Client: A methionine sits in a loop of my target, a DUF2249 domain-containing protein from Ramlibacter, at the site my minibinder covers.

Target: MPGRSADNTTSDHAGPPMTPETDRPCSPPDDGECPPPTRAAAEQWHDGQTVHIDVRGMVPPQPLVAILRLVRSMPPAQVVAHLDRDPVMLYPELAELGWEASPMPGDAGEVRLLLRRIP

Starting binder: QSFEEFLENFLNLMKSQYPPETVEVFAGIVKEAFRRAGEKGFARELRRLVEEKMKQVSSPEMKAQLSFVGESLARQAEKWVRENN

Computed backbone of the complex, before any changes:
């Protein structure tokens, strides 16, 4: 995913925060099919009162699981979620918890959502 | 909303997020739960069938899908039953 973001103030320039990249023992970029690596865990960071969570590269349903876990266990004032695609099945779950999602501008190939509690 | 409309809406959401084989697994479970338990028992039977399916599959990905989607769907089914009575 080429969507490098420059609009968060932490770890932005290090590229996507890396999970253990060695989870893919794929041979060097050779003639065999070497699928892009997947991510086993979300990356999270704080920007003031906002928690960012990047679930790109995770296998469904793990992106939604990670976001909902964050919202339930440590409900920050707001969350910015970074995803590969529109998480249409997330919205009913958020609404049930009293949260709403709004689209934000994101990088190319990125779906970015602002999550906030409904007053 | 009829059961058929509920099912169609669910399958449309699934198709946008999951491969066809996963959609077919859930479609089968939803239809069978309704057939066995009718409207009133639908959500509870749905949970049971999801748990049974989880015992049959070995793929961690499919188990996670059954667990997450199945729980979400069961809650939506409970709401549907309540609102259609």

Consultant: That is the target's Met89. The site also includes a proline loop, Pro60 and Pro61, and two helical glutamates, Glu93 and Glu96. Every structure and binding effect here is computed, and none is measured.

Client: As a first step, does Ala64Arg + Phe68Thr reduce the binder's affinity?

Consultant: Yes, predicted affinity falls sharply. In the binder's fourth helix, Ala64 rests on target Pro61, while Phe68 covers target Pro61, Leu64, Val65 and Leu68. The variant has no reliable pose; crowding or lost hydrophobic cover could be responsible.

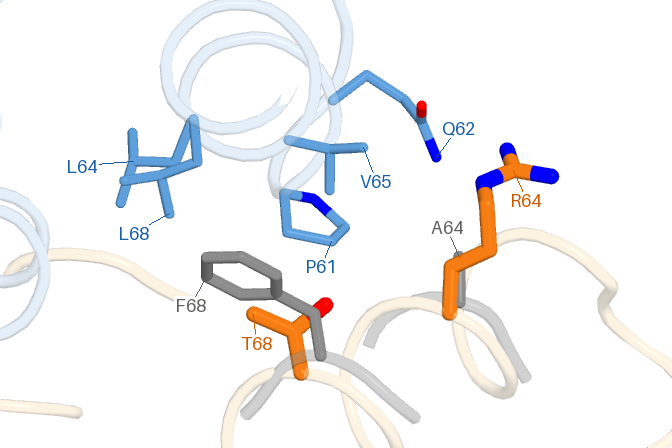
Ala64Arg + Phe68Thr overlaid on the earlier pose near target Pro61 and Leu64, with old side chains gray, new ones orange and target residues blue. Dashes in these pictures mark polar contacts in a single prediction; only those that persist from model to model count as bonds in the text.

Client: Which binds more tightly, Ala64Phe or the starting design?

Consultant: The starting design, by a wide predicted margin. This edit alone leaves no dependable pose, suggesting little room for a ring against target Pro61.

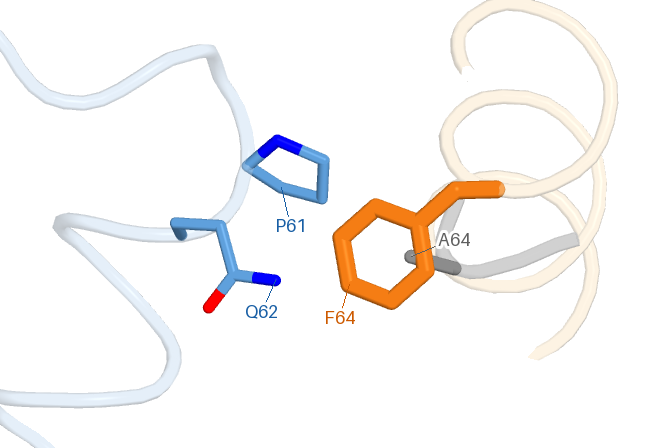
Ala64Phe beside target Pro61 and Gln62.

Client: Is Leu13Gln + Ala64Ser + Gln65Met + Phe68Leu likely to hurt the interaction?

Consultant: No, it should help greatly, and it becomes the working design. Gln13, in the first helix, keeps leucine's contact with target Val88. Ser64 stays on target Pro61 and adds a hydrogen bond to target Gln62. Met65 packs against that proline, which glutamine only grazed, while Leu68 loses target Val65 and Leu68. Binder Phe10 and Val69 also reach target Met89. No single edit can take the credit.

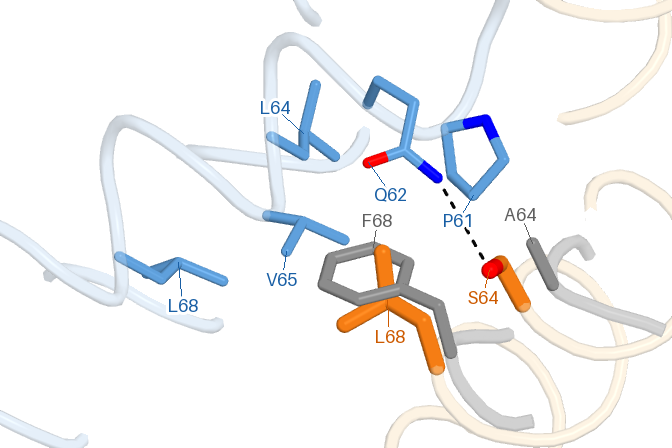
Phe68Leu and Ala64Ser near target Pro61, Gln62 and Leu64.

Client: After Ser64Phe, how well does it bind?

Consultant: Probably far less well. Serine's fit against target Pro61 and Gln62 gives way to an uncertain pose, again suggesting a tight space.

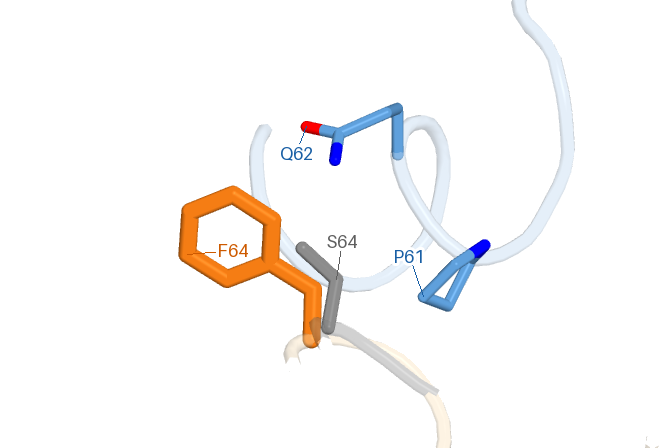
Ser64Phe beside target Pro61 and Gln62.

Client: Does Leu68Phe + Gln76Arg lower affinity?

Consultant: No, predicted affinity rises, and both edits stay. The restored ring regains target Val65 and Leu68. Further along the helix, Arg76 lies against target Pro92, which glutamine hardly reached, and binder Arg75 recovers a salt bridge to target Glu96. Either edit could drive the gain.

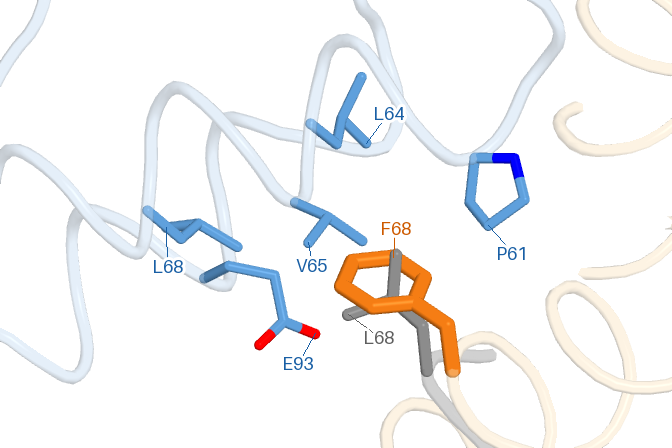
Leu68Phe among target Pro61, Leu64, Val65 and Leu68.

Client: How does Tyr18Phe + Ser64Lys compare with the working design?

Consultant: The working design is predicted to bind more tightly. In the binder's loop, Phe18 keeps tyrosine's contacts with target Pro60 and Pro61. Lys64 still touches the latter but loses the hydrogen bond to target Gln62. That loss or lysine's length may matter, as may the missing tyrosine hydroxyl.

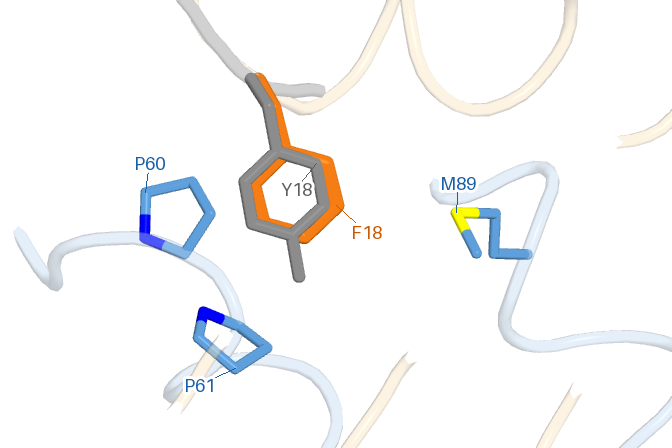
Tyr18Phe beside target Pro60 and Pro61.

Client: Would Ser72Met harm binding?

Consultant: No, it should help, so it joins the working design. Serine's hydrogen bond to target Glu93 is traded for packing against both that glutamate and target Met89, which a long, flexible side chain can plausibly span. Binder Arg76 gains a hydrogen bond to the target's Met89 backbone, and binder Lys79 replaces Arg75 in pairing with target Glu96.

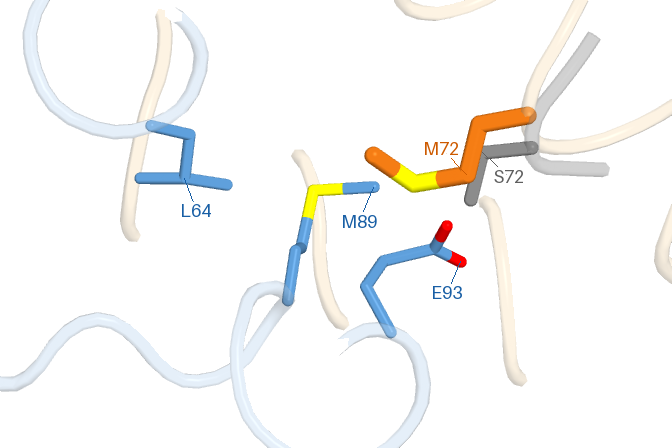
Ser72Met near target Met89 and Glu93.

Client: How is binding after Phe10Tyr + Tyr18Trp?

Consultant: Probably much weaker. Tyr10 stays on target Met89, and Trp18 adds that residue to its two proline partners. But the pose shifts: binder Ser64 and Phe68 leave target Pro61, and Phe68 also leaves target Leu64. The larger side chains may push the fourth helix off its patch.

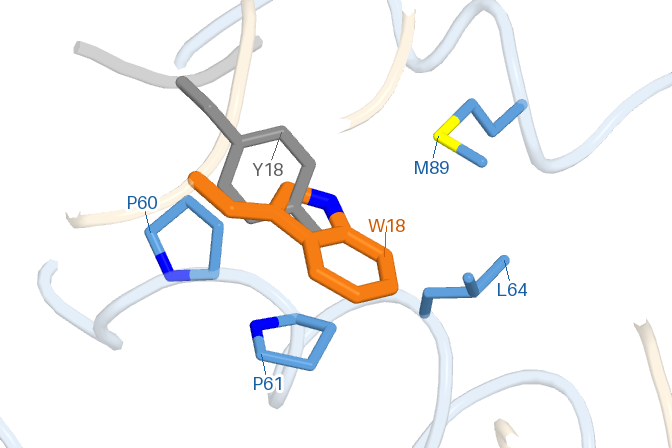
Tyr18Trp near target Pro60, Pro61 and Met89.

Client: Does Arg75Leu + Lys79Leu cost affinity?

Consultant: Yes, predicted affinity drops steeply, with no trustworthy pose. These fourth-helix residues form salt bridges with target Glu93 and Glu96, respectively. Leucine can make neither, which probably explains the loss.

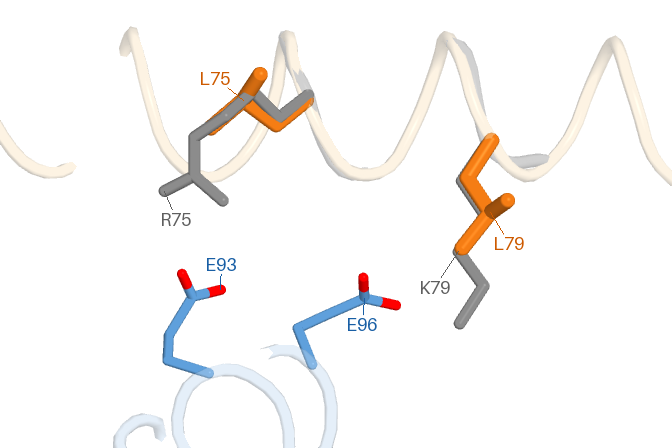
Arg75Leu + Lys79Leu overlaid on the earlier pose by target Glu93 and Glu96.

Client: Which holds tighter, Arg76Trp or the working design?

Consultant: The working design, by far, in the predictions. Tryptophan keeps target Pro92 and hydrogen-bonds to target Glu93, but gives up arginine's salt bridge there and its bond to the target's Met89 backbone. Packing apparently cannot replace them.

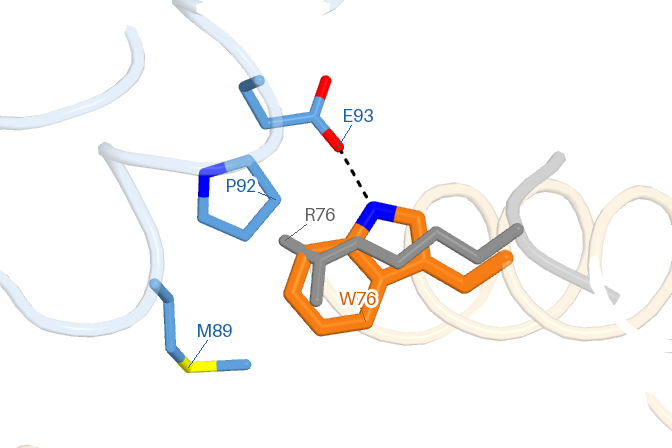
Arg76Trp near target Met89, Pro92 and Glu93.

Client: Is Val69Met + Met72Leu likely to hurt?

Consultant: Yes, it likely hurts badly. Met69 reaches target Met89, which valine only brushed, but Leu72 loses it and keeps just target Glu93. Binder Gln17 also slips off target Val88. Covering the methionine from another position seems not to compensate.

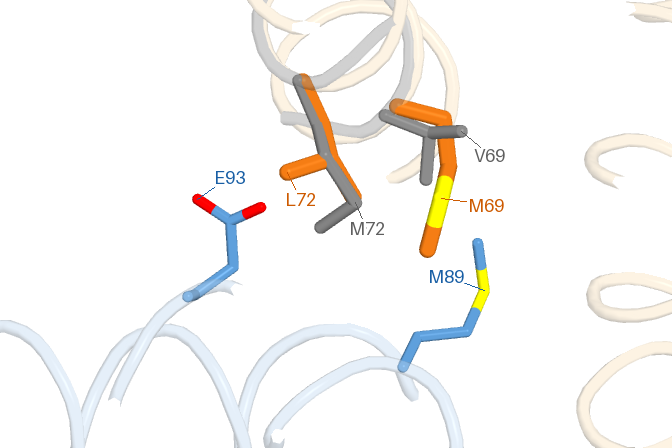
Met72Leu and Val69Met by target Met89 and Glu93, with the old binder overlaid on the new pose.

Client: After Gln17Trp + Arg75Lys, how well does it bind?

Consultant: Probably far less well. Gln17, in the first helix, hydrogen-bonds to the target's Asp86 backbone and rests on target Val88 and Met89. Tryptophan trades all that for other packing, including target Pro60, Arg85 and Pro87. Lys75 stays positive and near the like-charged target Arg72, yet loses the salt bridge to target Glu93. Either change could be costly.

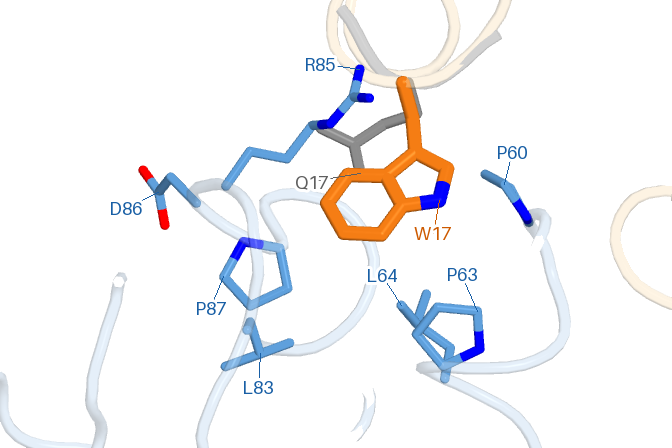
Gln17Trp near target Pro60, Arg85, Asp86 and Pro87.

Client: Does Met72Ser + Arg75Met weaken binding?

Consultant: Yes, predicted binding weakens greatly, and no convincing pose remains. Serine is probably too short to cover target Met89, and uncharged Met75 cannot form a salt bridge with target Glu93. Earlier designs hold a pose with Ser72, so the missing arginine may contribute.

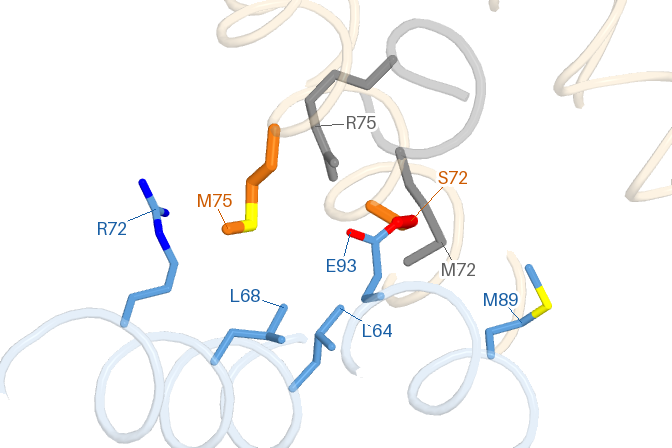
Met72Ser + Arg75Met near target Arg72, Met89 and Glu93.

Client: How does Phe10His + Gln17Glu + Glu61Arg + Phe68Ile compare?

Consultant: The working design is predicted to be much tighter. His10 nearly loses target Met89. Glu17 gives up target Asp86 and Val88, making a backbone hydrogen bond with target Arg85 instead. Ile68 loses target Leu64 and Leu68. Arg61 makes firmer contact with target Val59, but that seems little against these losses, whose shares are unknown.

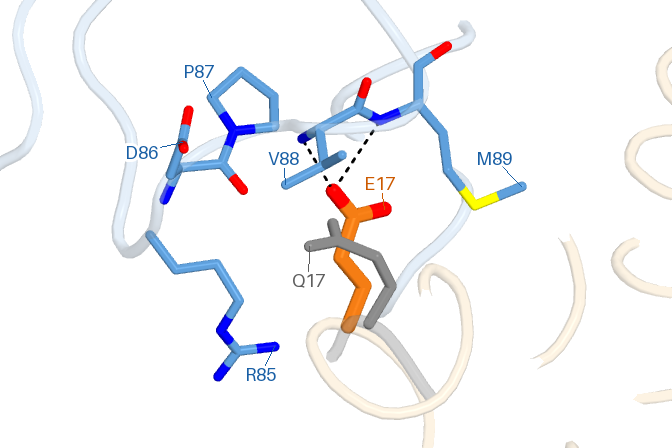
Gln17Glu along the target loop from Arg85 to Met89.

Client: Would Phe10Gln + Arg76Glu damage the interaction?

Consultant: Yes, severely, the predictions suggest, and the pose becomes unreliable. Gln10 removes a ring from target Met89, while Glu76 puts negative charge where arginine pairs with target Glu93, probably causing repulsion.

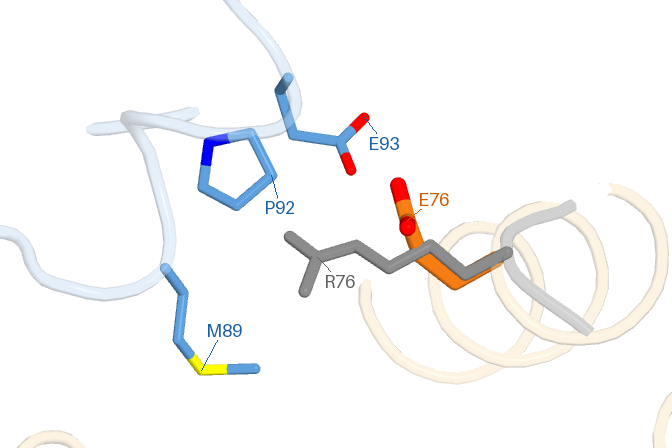
Arg76Glu overlaid on the earlier pose near target Met89, Pro92 and Glu93.

Client: How well does it bind after Met14Ile?

Consultant: Probably less well. Both side chains meet target Met89 from the first helix, but with isoleucine, binder Gln17 loses its own contact there. The branched shape may disturb its neighbor's fit.

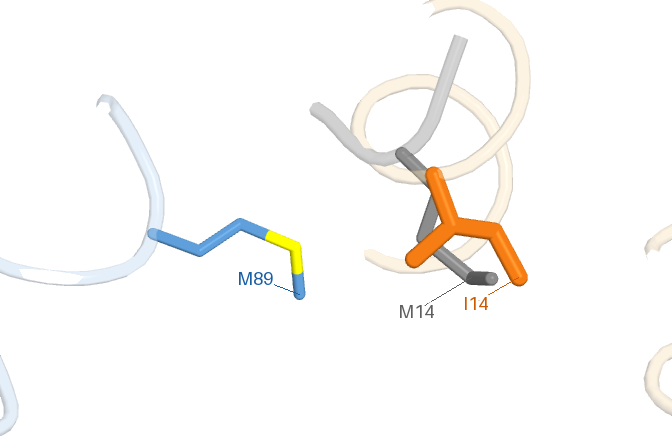
Met14Ile against target Met89.

Client: Does Tyr18Ser reduce affinity?

Consultant: Yes, the predicted drop is large. Tyrosine lies against target Pro60 and Pro61, whereas serine makes no lasting contact. Aromatic rings stack well on proline, and binder Met65 settling onto target Pro61 seems a poor substitute.

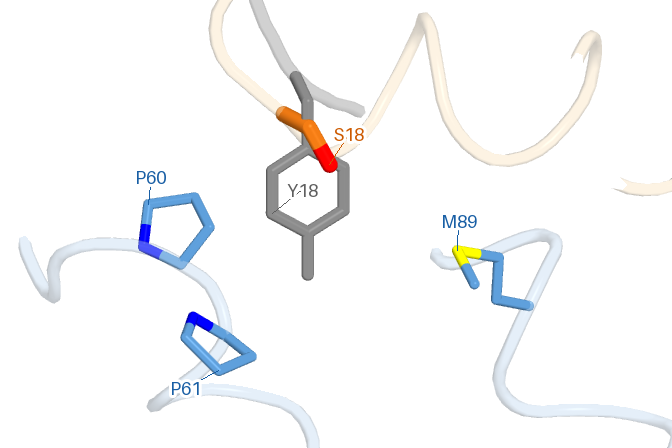
Tyr18Ser beside target Pro60 and Pro61.

Client: Which binds better, Glu61Trp or the working design?

Consultant: The working design is expected to. At the interface's edge, glutamate grazes target Val59, and tryptophan only skims target Cys26. Meanwhile binder Ser64 loses target Pro61, and binder Met72 loses target Met89. The local contacts don't explain those losses.

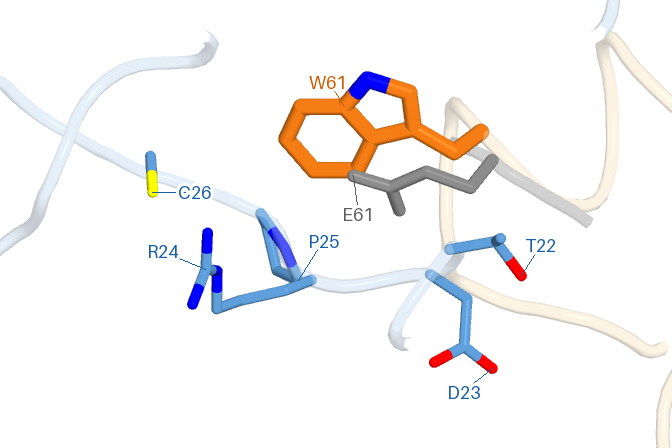
Glu61Trp near target residues Thr22 to Cys26, with the old binder overlaid on the new pose.

Client: Is Phe68Leu + Arg75Leu likely to hurt?

Consultant: Yes, it likely hurts greatly, leaving no credible pose. It removes both the ring on the target's Pro61 patch and a salt bridge to target Glu93. An earlier working design accommodates leucine at binder position 68, which casts suspicion on losing Arg75, though that edit never appears alone.

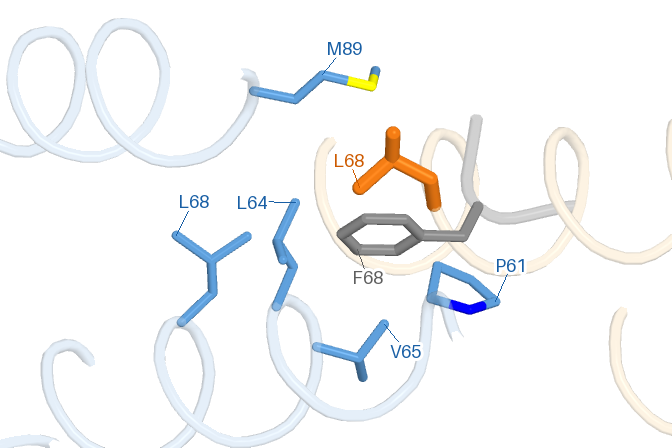
Phe68Leu near target Pro61, Leu64, Val65 and Leu68.

Client: Which design comes out best overall?

Consultant: The one carrying Leu13Gln + Ala64Ser + Gln65Met + Ser72Met + Gln76Arg, with Phe68 restored. It is predicted to bind far better than the start, and its modelled interface is confident.

Final binder: QSFEEFLENFLNQMKSQYPPETVEVFAGIVKEAFRRAGEKGFARELRRLVEEKMKQVSSPEMKSMLSFVGEMLARRAEKWVRENN

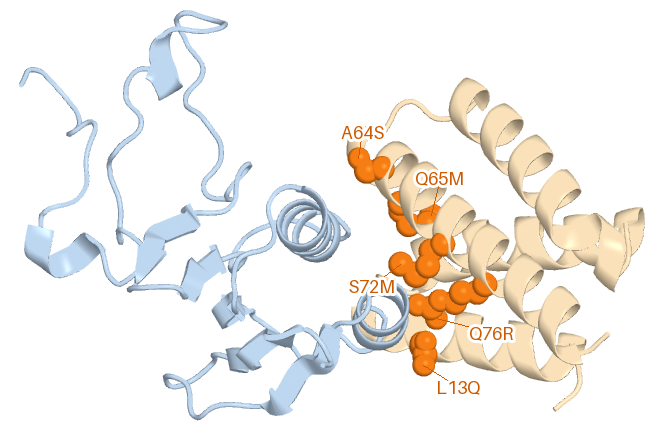
The final complex, with the target pale blue, the binder pale orange and side chains that differ from the start as orange spheres.

Client: What does this target want from a binder?

Consultant: The predictions favor hydrophobic cover for target Met89 from binder Phe10, Met14 and Met72, with Gln17 bonding to the target's Asp86 backbone. Around the target's prolines, they favor tyrosine at binder position 18, a small residue such as serine at 64, and phenylalanine at 68 reaching the adjoining helix. Facing target Glu93 and Glu96, they favor binder Arg75, Arg76 and Lys79, although only Arg76 is changed on its own.

They disfavor bulk at binder position 64, tryptophan at 61 or 76, isoleucine at 14, a small residue at 18, and stripping positive charge from the fourth helix's target-facing side.